Biochemist: A tyrosine sits on one of the helices at this site, with acidic residues nearby. The target is an addiction module antidote protein from Pseudomonadota, and the binder is a nanobody.

Target: MTTKTTQFDVQAHLQTDEDCRLFLEAVFEDGGDDVSYIAQAIGEVVRARGMMQLARETGLSRESLYRALSAEGNPSFATVLKVMHALGMQLTPTAA

Starting binder: QVQLVESGGGSVQAGGSLRLSCAASGTTVTDLSFGWFRQAPGKEREGVAALRTRNDKAYYADSVKGRFTVSLDNAKNTVYLQMNSLKPEDTALYYCAAVDKRRFFGIFGGGLDYWGQGTQVTVSA

How do they meet?

Structural biologist: Every structure and binding outcome here is a computed prediction, with no measurement behind it. Numbering runs sequentially along each chain, not by an antibody scheme. Your tyrosine is target Y37, which, with target F23, contacts F105 in the binder's CDR3 loop. In CDR2, binder R52 and R54 form salt bridges with target E29 and D30. Binder F37, A50, I107 and F108 gather around target F8.

Biochemist: Categorise the CDR3 candidate R103H, F104W and F105L: affinity-enhancing, affinity-reducing or affinity-neutral.

Structural biologist: Strongly affinity-reducing, by prediction. Originally, binder R103 pairs with target D34, while F104 and F105 make backbone hydrogen bonds to target Y37. The candidate has no reliable pose, and the mutations' effects cannot be separated. The starting design remains the incumbent, our best so far.

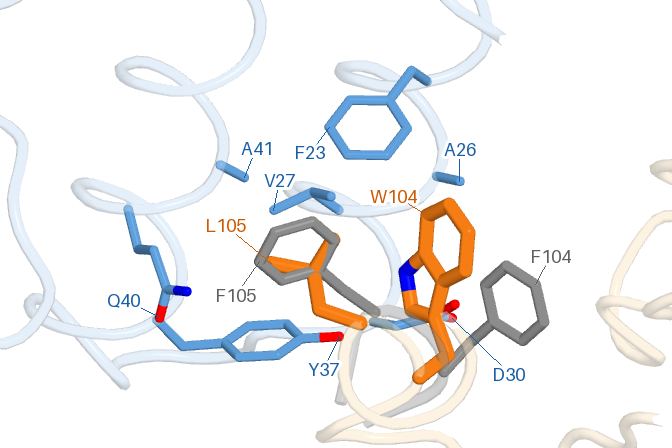
Binder F105L and F104W are shown near target F23 and Y37, with old side chains gray, new ones orange and target residues blue. Dashes in these pictures mark polar contacts in a single prediction; the text goes by what most predictions agree on, which may be fewer bonds.

Biochemist: How does binding shift, if at all, with R54Y?

Structural biologist: Predicted binding shifts sharply downward. Tyrosine lacks the positive charge that binder R54 offers target E29 and D30, a plausible cause, though its own placement is uncertain.

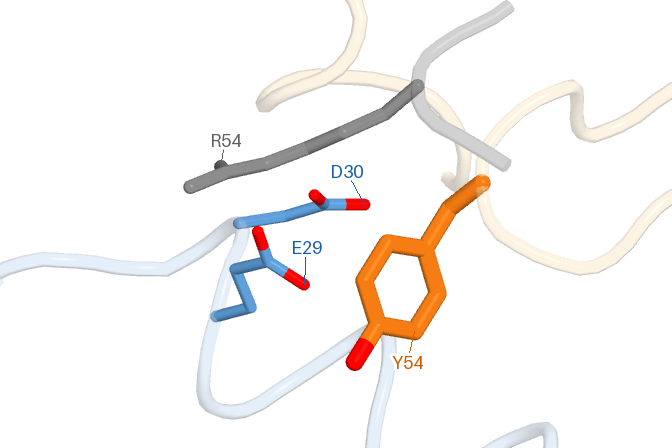
Binder R54Y is shown beside target E29 and D30.

Biochemist: Characterise the effect of F105L alone.

Structural biologist: Very unfavourable: modelled binding suffers badly. Leucine keeps the contacts with target F23 and Y37 and adds V27 and A41, while binder F37 loses target T6. Those contacts hardly explain so large a drop; perhaps the flat aromatic ring fits better.

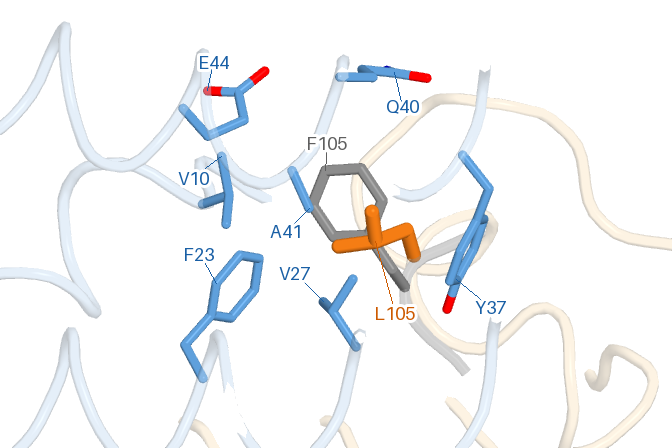
Binder F105L appears among target F23, V27, Y37 and A41.

Biochemist: Which category fits Y59G, R102Y and F105M together?

Structural biologist: Heavily affinity-reducing in the prediction, with no dependable pose. Binder Y59 in CDR2 normally rests against target H13, while R102 in CDR3 only grazes target D30, G31 and Y37. Removing the rings at 59 and 105 may cost packing, but no mutation is isolated.

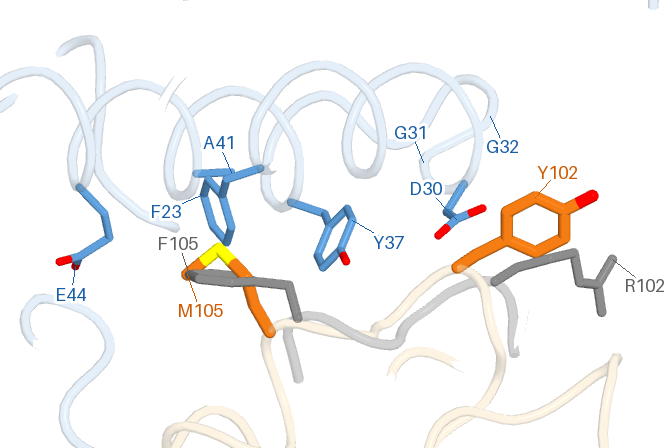
Binder F105M and R102Y appear with target F23, D30 and Y37.

Biochemist: Which way does binding move with A50D?

Structural biologist: Steeply downward, as computed. Binder A50 in CDR2 lies against target F8. The new arrangement is unresolved, but burying a carboxylate beside that nonpolar ring is probably costly.

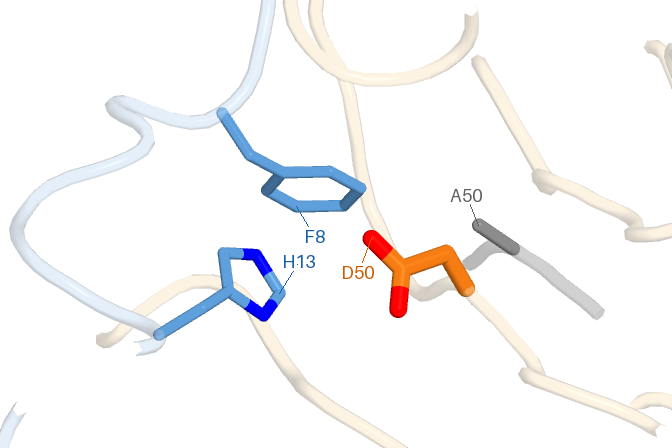
Binder A50D is shown near target F8 and H13.

Biochemist: What is the effect of R52K, R102A and F105H?

Structural biologist: Unfavourable: predicted binding suffers greatly, and no convincing complex emerges. Lysine keeps the charge facing target E29 and D30 but lacks arginine's broad hydrogen-bonding group. Alanine shortens a peripheral side chain, and histidine brings polarity to the position facing target F23. Any of these could contribute.

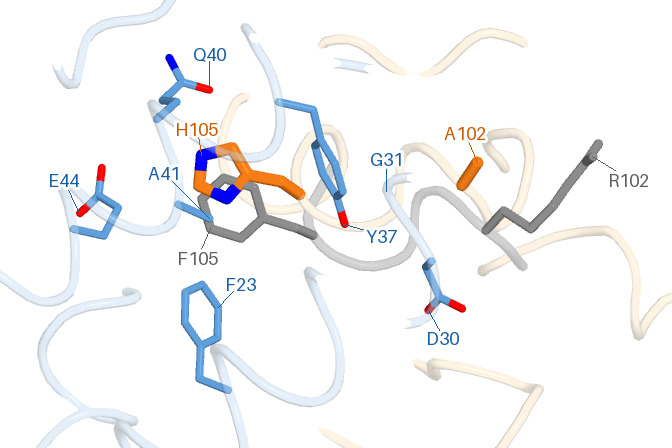
Binder F105H and R102A are drawn with target F23, D30 and Y37.

Biochemist: Categorise Y59H, R102G and F105Y.

Structural biologist: Affinity-reducing, according to the model. Binder H59 still meets target H13, G102 merely brushes target D30, and Y105 keeps target F23 and Y37 while adding V27. A backbone hydrogen bond between binder framework G47 and target Q7 disappears, which may matter, though I cannot trace it to one mutation.

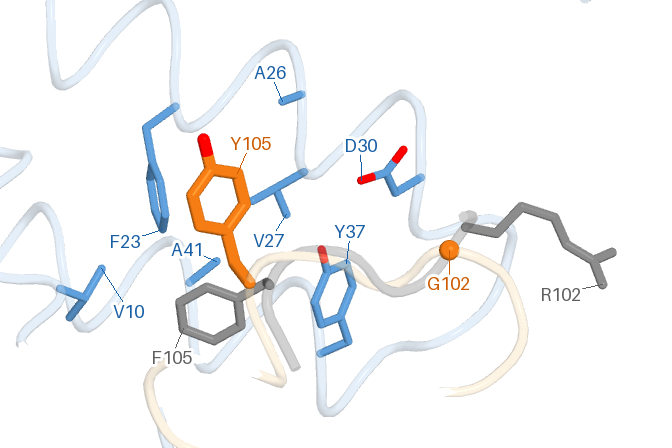
Binder F105Y and R102G appear near target F23, V27, D30 and Y37.

Biochemist: Can you tell me how binding shifts with R54E?

Structural biologist: Far downward, in the prediction. No trustworthy pose results, but glutamate puts a negative charge where arginine pairs with target E29 and D30, so repulsion is a reasonable inference.

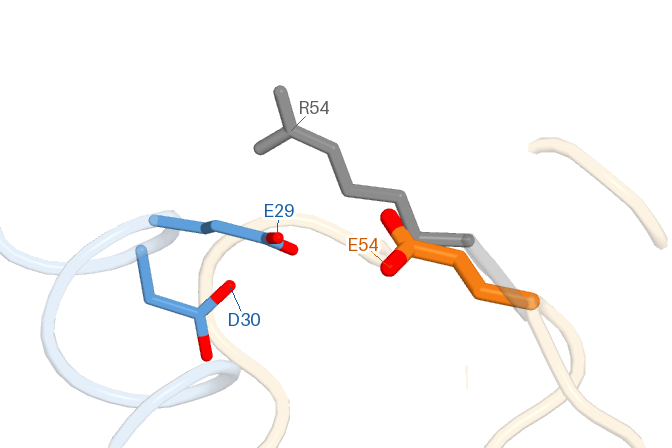
Binder R54E is drawn with target E29 and D30.

Biochemist: Characterise the effect of G106F.

Structural biologist: Favourable: predicted binding improves. Glycine at this CDR3 position scarcely reaches target Y37, whereas phenylalanine packs against it. The added ring probably covers more of the tyrosine's surface. G106F is carried forward in the new incumbent.

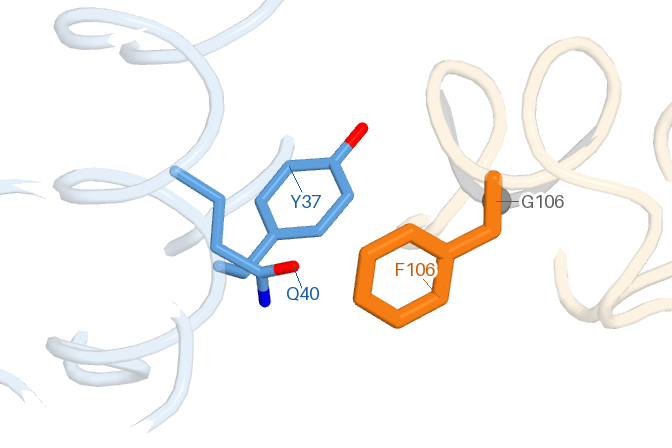
Binder G106F is shown beside target Y37 and Q40.

Biochemist: How would you classify R54K, Y59S and F106M?

Structural biologist: As severely affinity-reducing in the model, which cannot place this candidate reliably. The incumbent uses these positions to contact target E29 and D30, H13, and Y37, respectively. Keeping the charge at 54 does not rescue a combination that also removes aromatic rings, but lysine alone is untested.

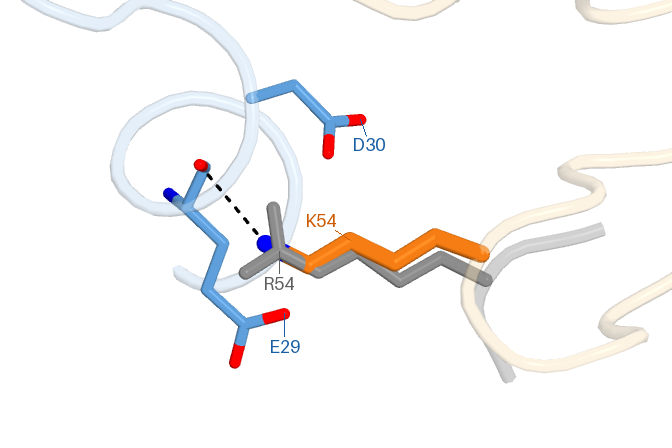
Binder R54K appears beside target E29 and D30.

Biochemist: How does binding shift with Y59F, R102Y and F106Y?

Structural biologist: It is predicted to shift upward. Binder F59 keeps target H13 without needing a hydroxyl, and Y102 turns a glancing contact into packing against target D30. Binder Y106 stays on target Y37 and adds a hydrogen bond to Q40.

Elsewhere, binder R103 gains a hydrogen bond to the backbone of target D30, while R54 loses its packing and salt bridge with target E29. The gains seem to outweigh that loss, though no single mutation can take the credit. All three join the incumbent.

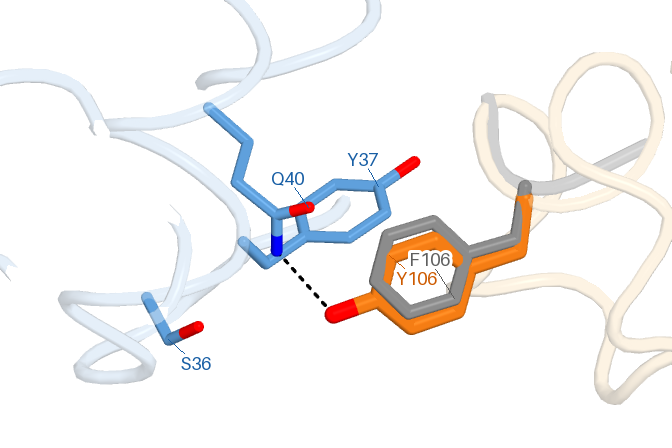
Binder F106Y is shown with target S36, Y37 and Q40.

Biochemist: Categorise G109Y.

Structural biologist: Strongly affinity-reducing, as modelled. This CDR3 glycine only skims target K4 and T6. Tyrosine instead lies against target F23, Y37, Q40, A41 and E44 and hydrogen-bonds to the Y37 backbone. That is the patch binder F105 already uses, and F105 now gains target A26 and V27 while losing Q40. Binder R52 also loses target A26, and binder E44 loses target T5. I suspect the rings compete for space, so the added contacts disturb the existing fit.

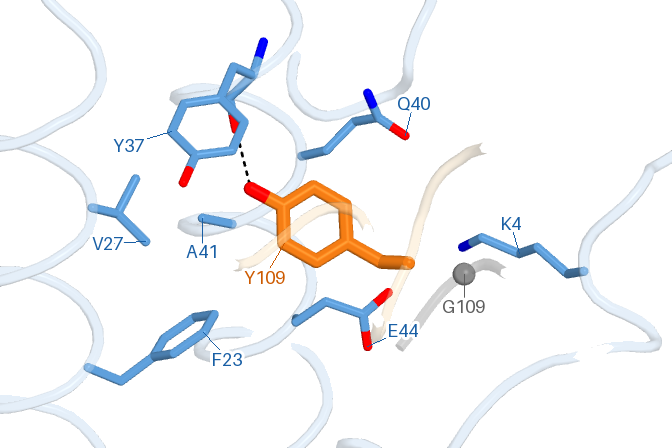
Binder G109Y appears with target K4, F23, Y37, Q40 and E44.

Biochemist: Where does binding go with Y102K, F105Y and Y106F?

Structural biologist: A long way down, by prediction. Binder K102 makes only slight contact with target D30, and F106 cannot hydrogen-bond to target Q40. Binder R103 loses its bond to the target D30 backbone and its packing on D34. Binder Y105 gains a hydrogen bond to target E44, and R54 recovers its salt bridge with target E29, but apparently these do not compensate.

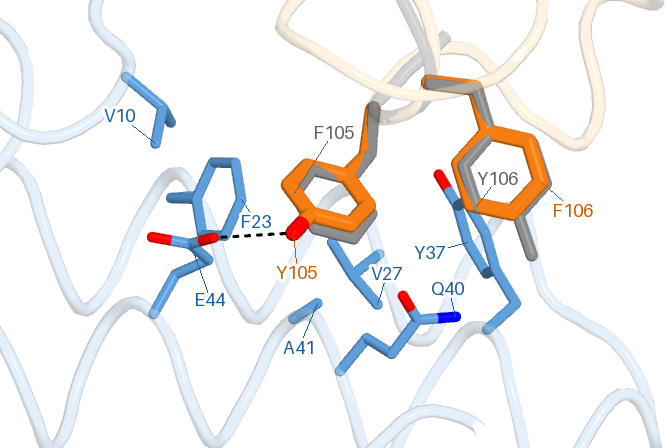
Binder F105Y and Y106F are drawn among target F23, Y37, Q40 and E44.

Biochemist: Characterise the effect of F59R.

Structural biologist: Very unfavourable for computed binding, and the pose is uncertain. Binder F59 rests on target H13, and a flexible, charged arginine may be a poor substitute for that ring-to-ring contact.

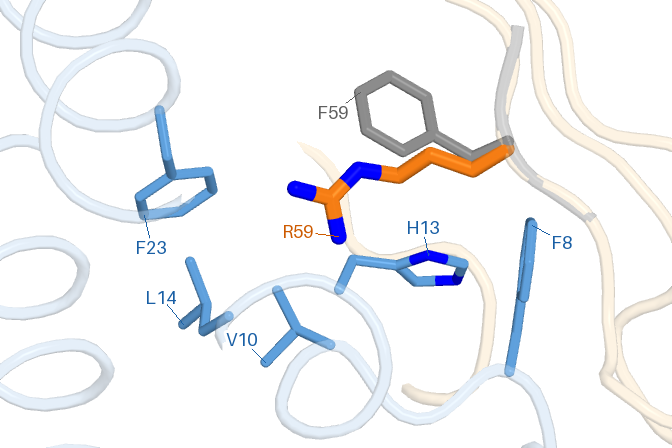
Binder F59R is laid onto the earlier design's pose, near target F8, V10 and H13.

Biochemist: Which category does R52Y fall into?

Structural biologist: Affinity-reducing, by a wide predicted margin. Binder R52 touches target A26 and forms salt bridges with E29 and D30. There is no reliable structure for the candidate, but tyrosine cannot supply that charge pairing, which likely matters.

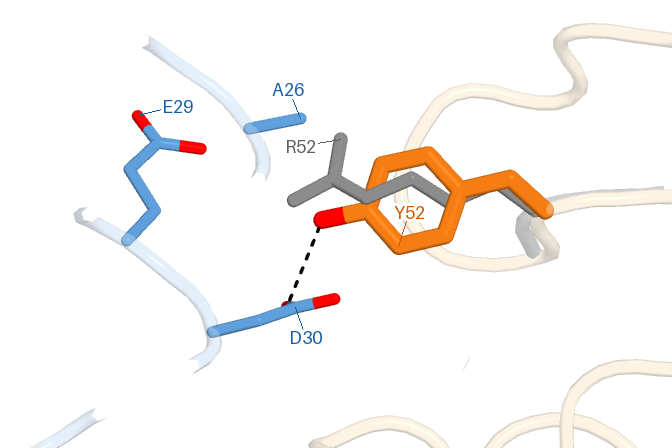
Binder R52Y is shown with target A26, E29 and D30.

Biochemist: How does binding shift, if at all, with Y102R, F105Y and Y106L?

Structural biologist: Expected binding falls sharply. Binder Y105 keeps the phenylalanine's contacts, and L106 still meets target Y37 but lacks the hydrogen bond to Q40. Binder R102 barely reaches target D30, and R103 again loses its bond to that residue's backbone and its packing on target D34. Binder R54 regains its salt bridge with target E29. The loosened CDR3 contacts may be responsible, though the hydroxyl at 105 could also contribute.

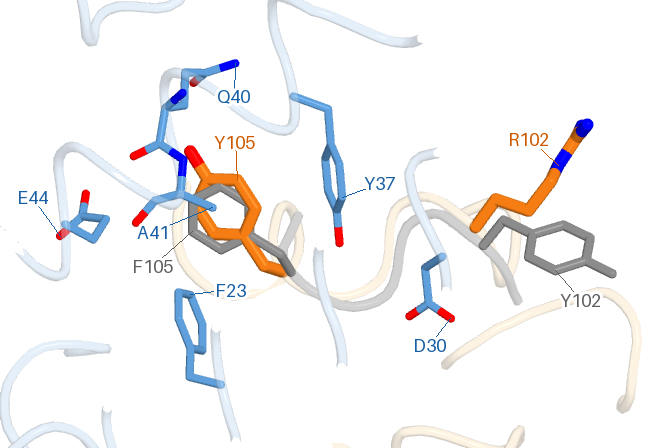
Binder F105Y and Y102R appear near target F23, D30, Y37 and Q40.

Biochemist: Describe the effect of R54D.

Structural biologist: Unfavourable: modelled binding suffers greatly, with no credible placement. The incumbent's R54 hydrogen-bonds to the backbone of target E29 and pairs with D30. Aspartate is shorter and negative, so it probably loses both reach and attraction.

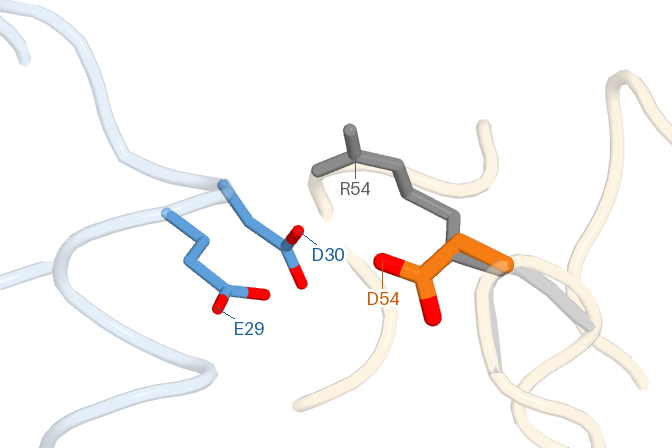
Binder R54D is overlaid on the earlier design's pose, beside target E29 and D30.

Biochemist: Categorise A50W, F105Y and G110T.

Structural biologist: Strongly affinity-reducing in the prediction, and the geometry is unresolved. Tryptophan could crowd target F8 where alanine fits, and tyrosine adds a hydroxyl near target F23. Threonine may restrict CDR3 where glycine just brushes target T6. Their separate effects are unknown.

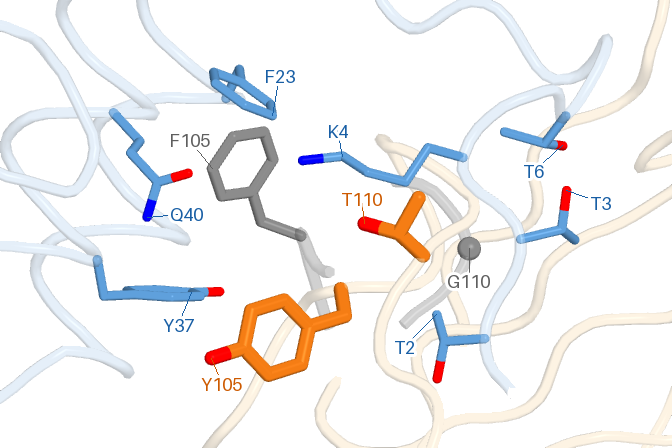
Binder F105Y and G110T are placed on the earlier design's pose, with target T6, F23 and Y37.

Biochemist: Which design is best overall?

Structural biologist: The incumbent carrying Y59F, R102Y and G106Y relative to the start. It is predicted to bind better than the starting design, with moderate confidence in its modelled interface.

Final binder: QVQLVESGGGSVQAGGSLRLSCAASGTTVTDLSFGWFRQAPGKEREGVAALRTRNDKAFYADSVKGRFTVSLDNAKNTVYLQMNSLKPEDTALYYCAAVDKYRFFYIFGGGLDYWGQGTQVTVSA

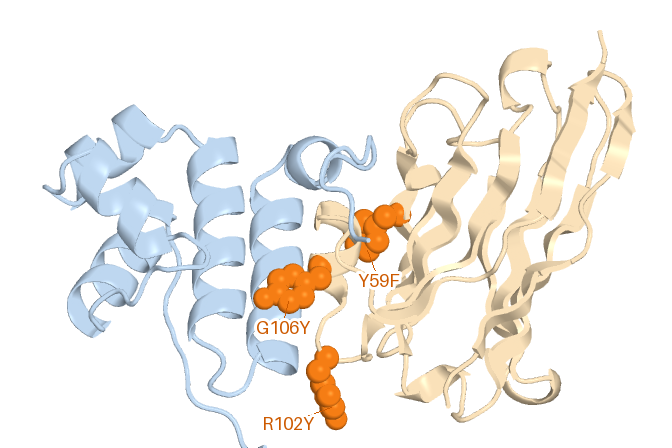
The whole final complex shows the target in pale blue and the binder in pale orange, with side chains that differ from the start as orange spheres.

Biochemist: What does this target want from a binder?

Structural biologist: The predictions favour aromatic packing around target Y37, with positive charge facing the neighbouring acids. That means phenylalanine at binder 105, against target F23, Y37 and A41, and an aromatic ring at binder 106. Tyrosine there also reaches target Q40, and is favoured in combination with binder Y102 against target D30 and F59 against target H13.

They favour keeping arginine at binder 52 and 54 for target E29 and D30, and at 103 for target D34, although 103 is never varied alone. Around target F8, the preferred design keeps a small nonpolar A50, along with I107 and F108, whose roles rest on contacts only.

On the binder, the predictions argue against acids at 50 or 54, tyrosine at 52 or 54, arginine at 59 and leucine at 105. Other replacements at 105 appear only in combinations, all of which fare worse. They also favour leaving glycine at 109, where a bulky ring seems to intrude on the patch that F105 already fills.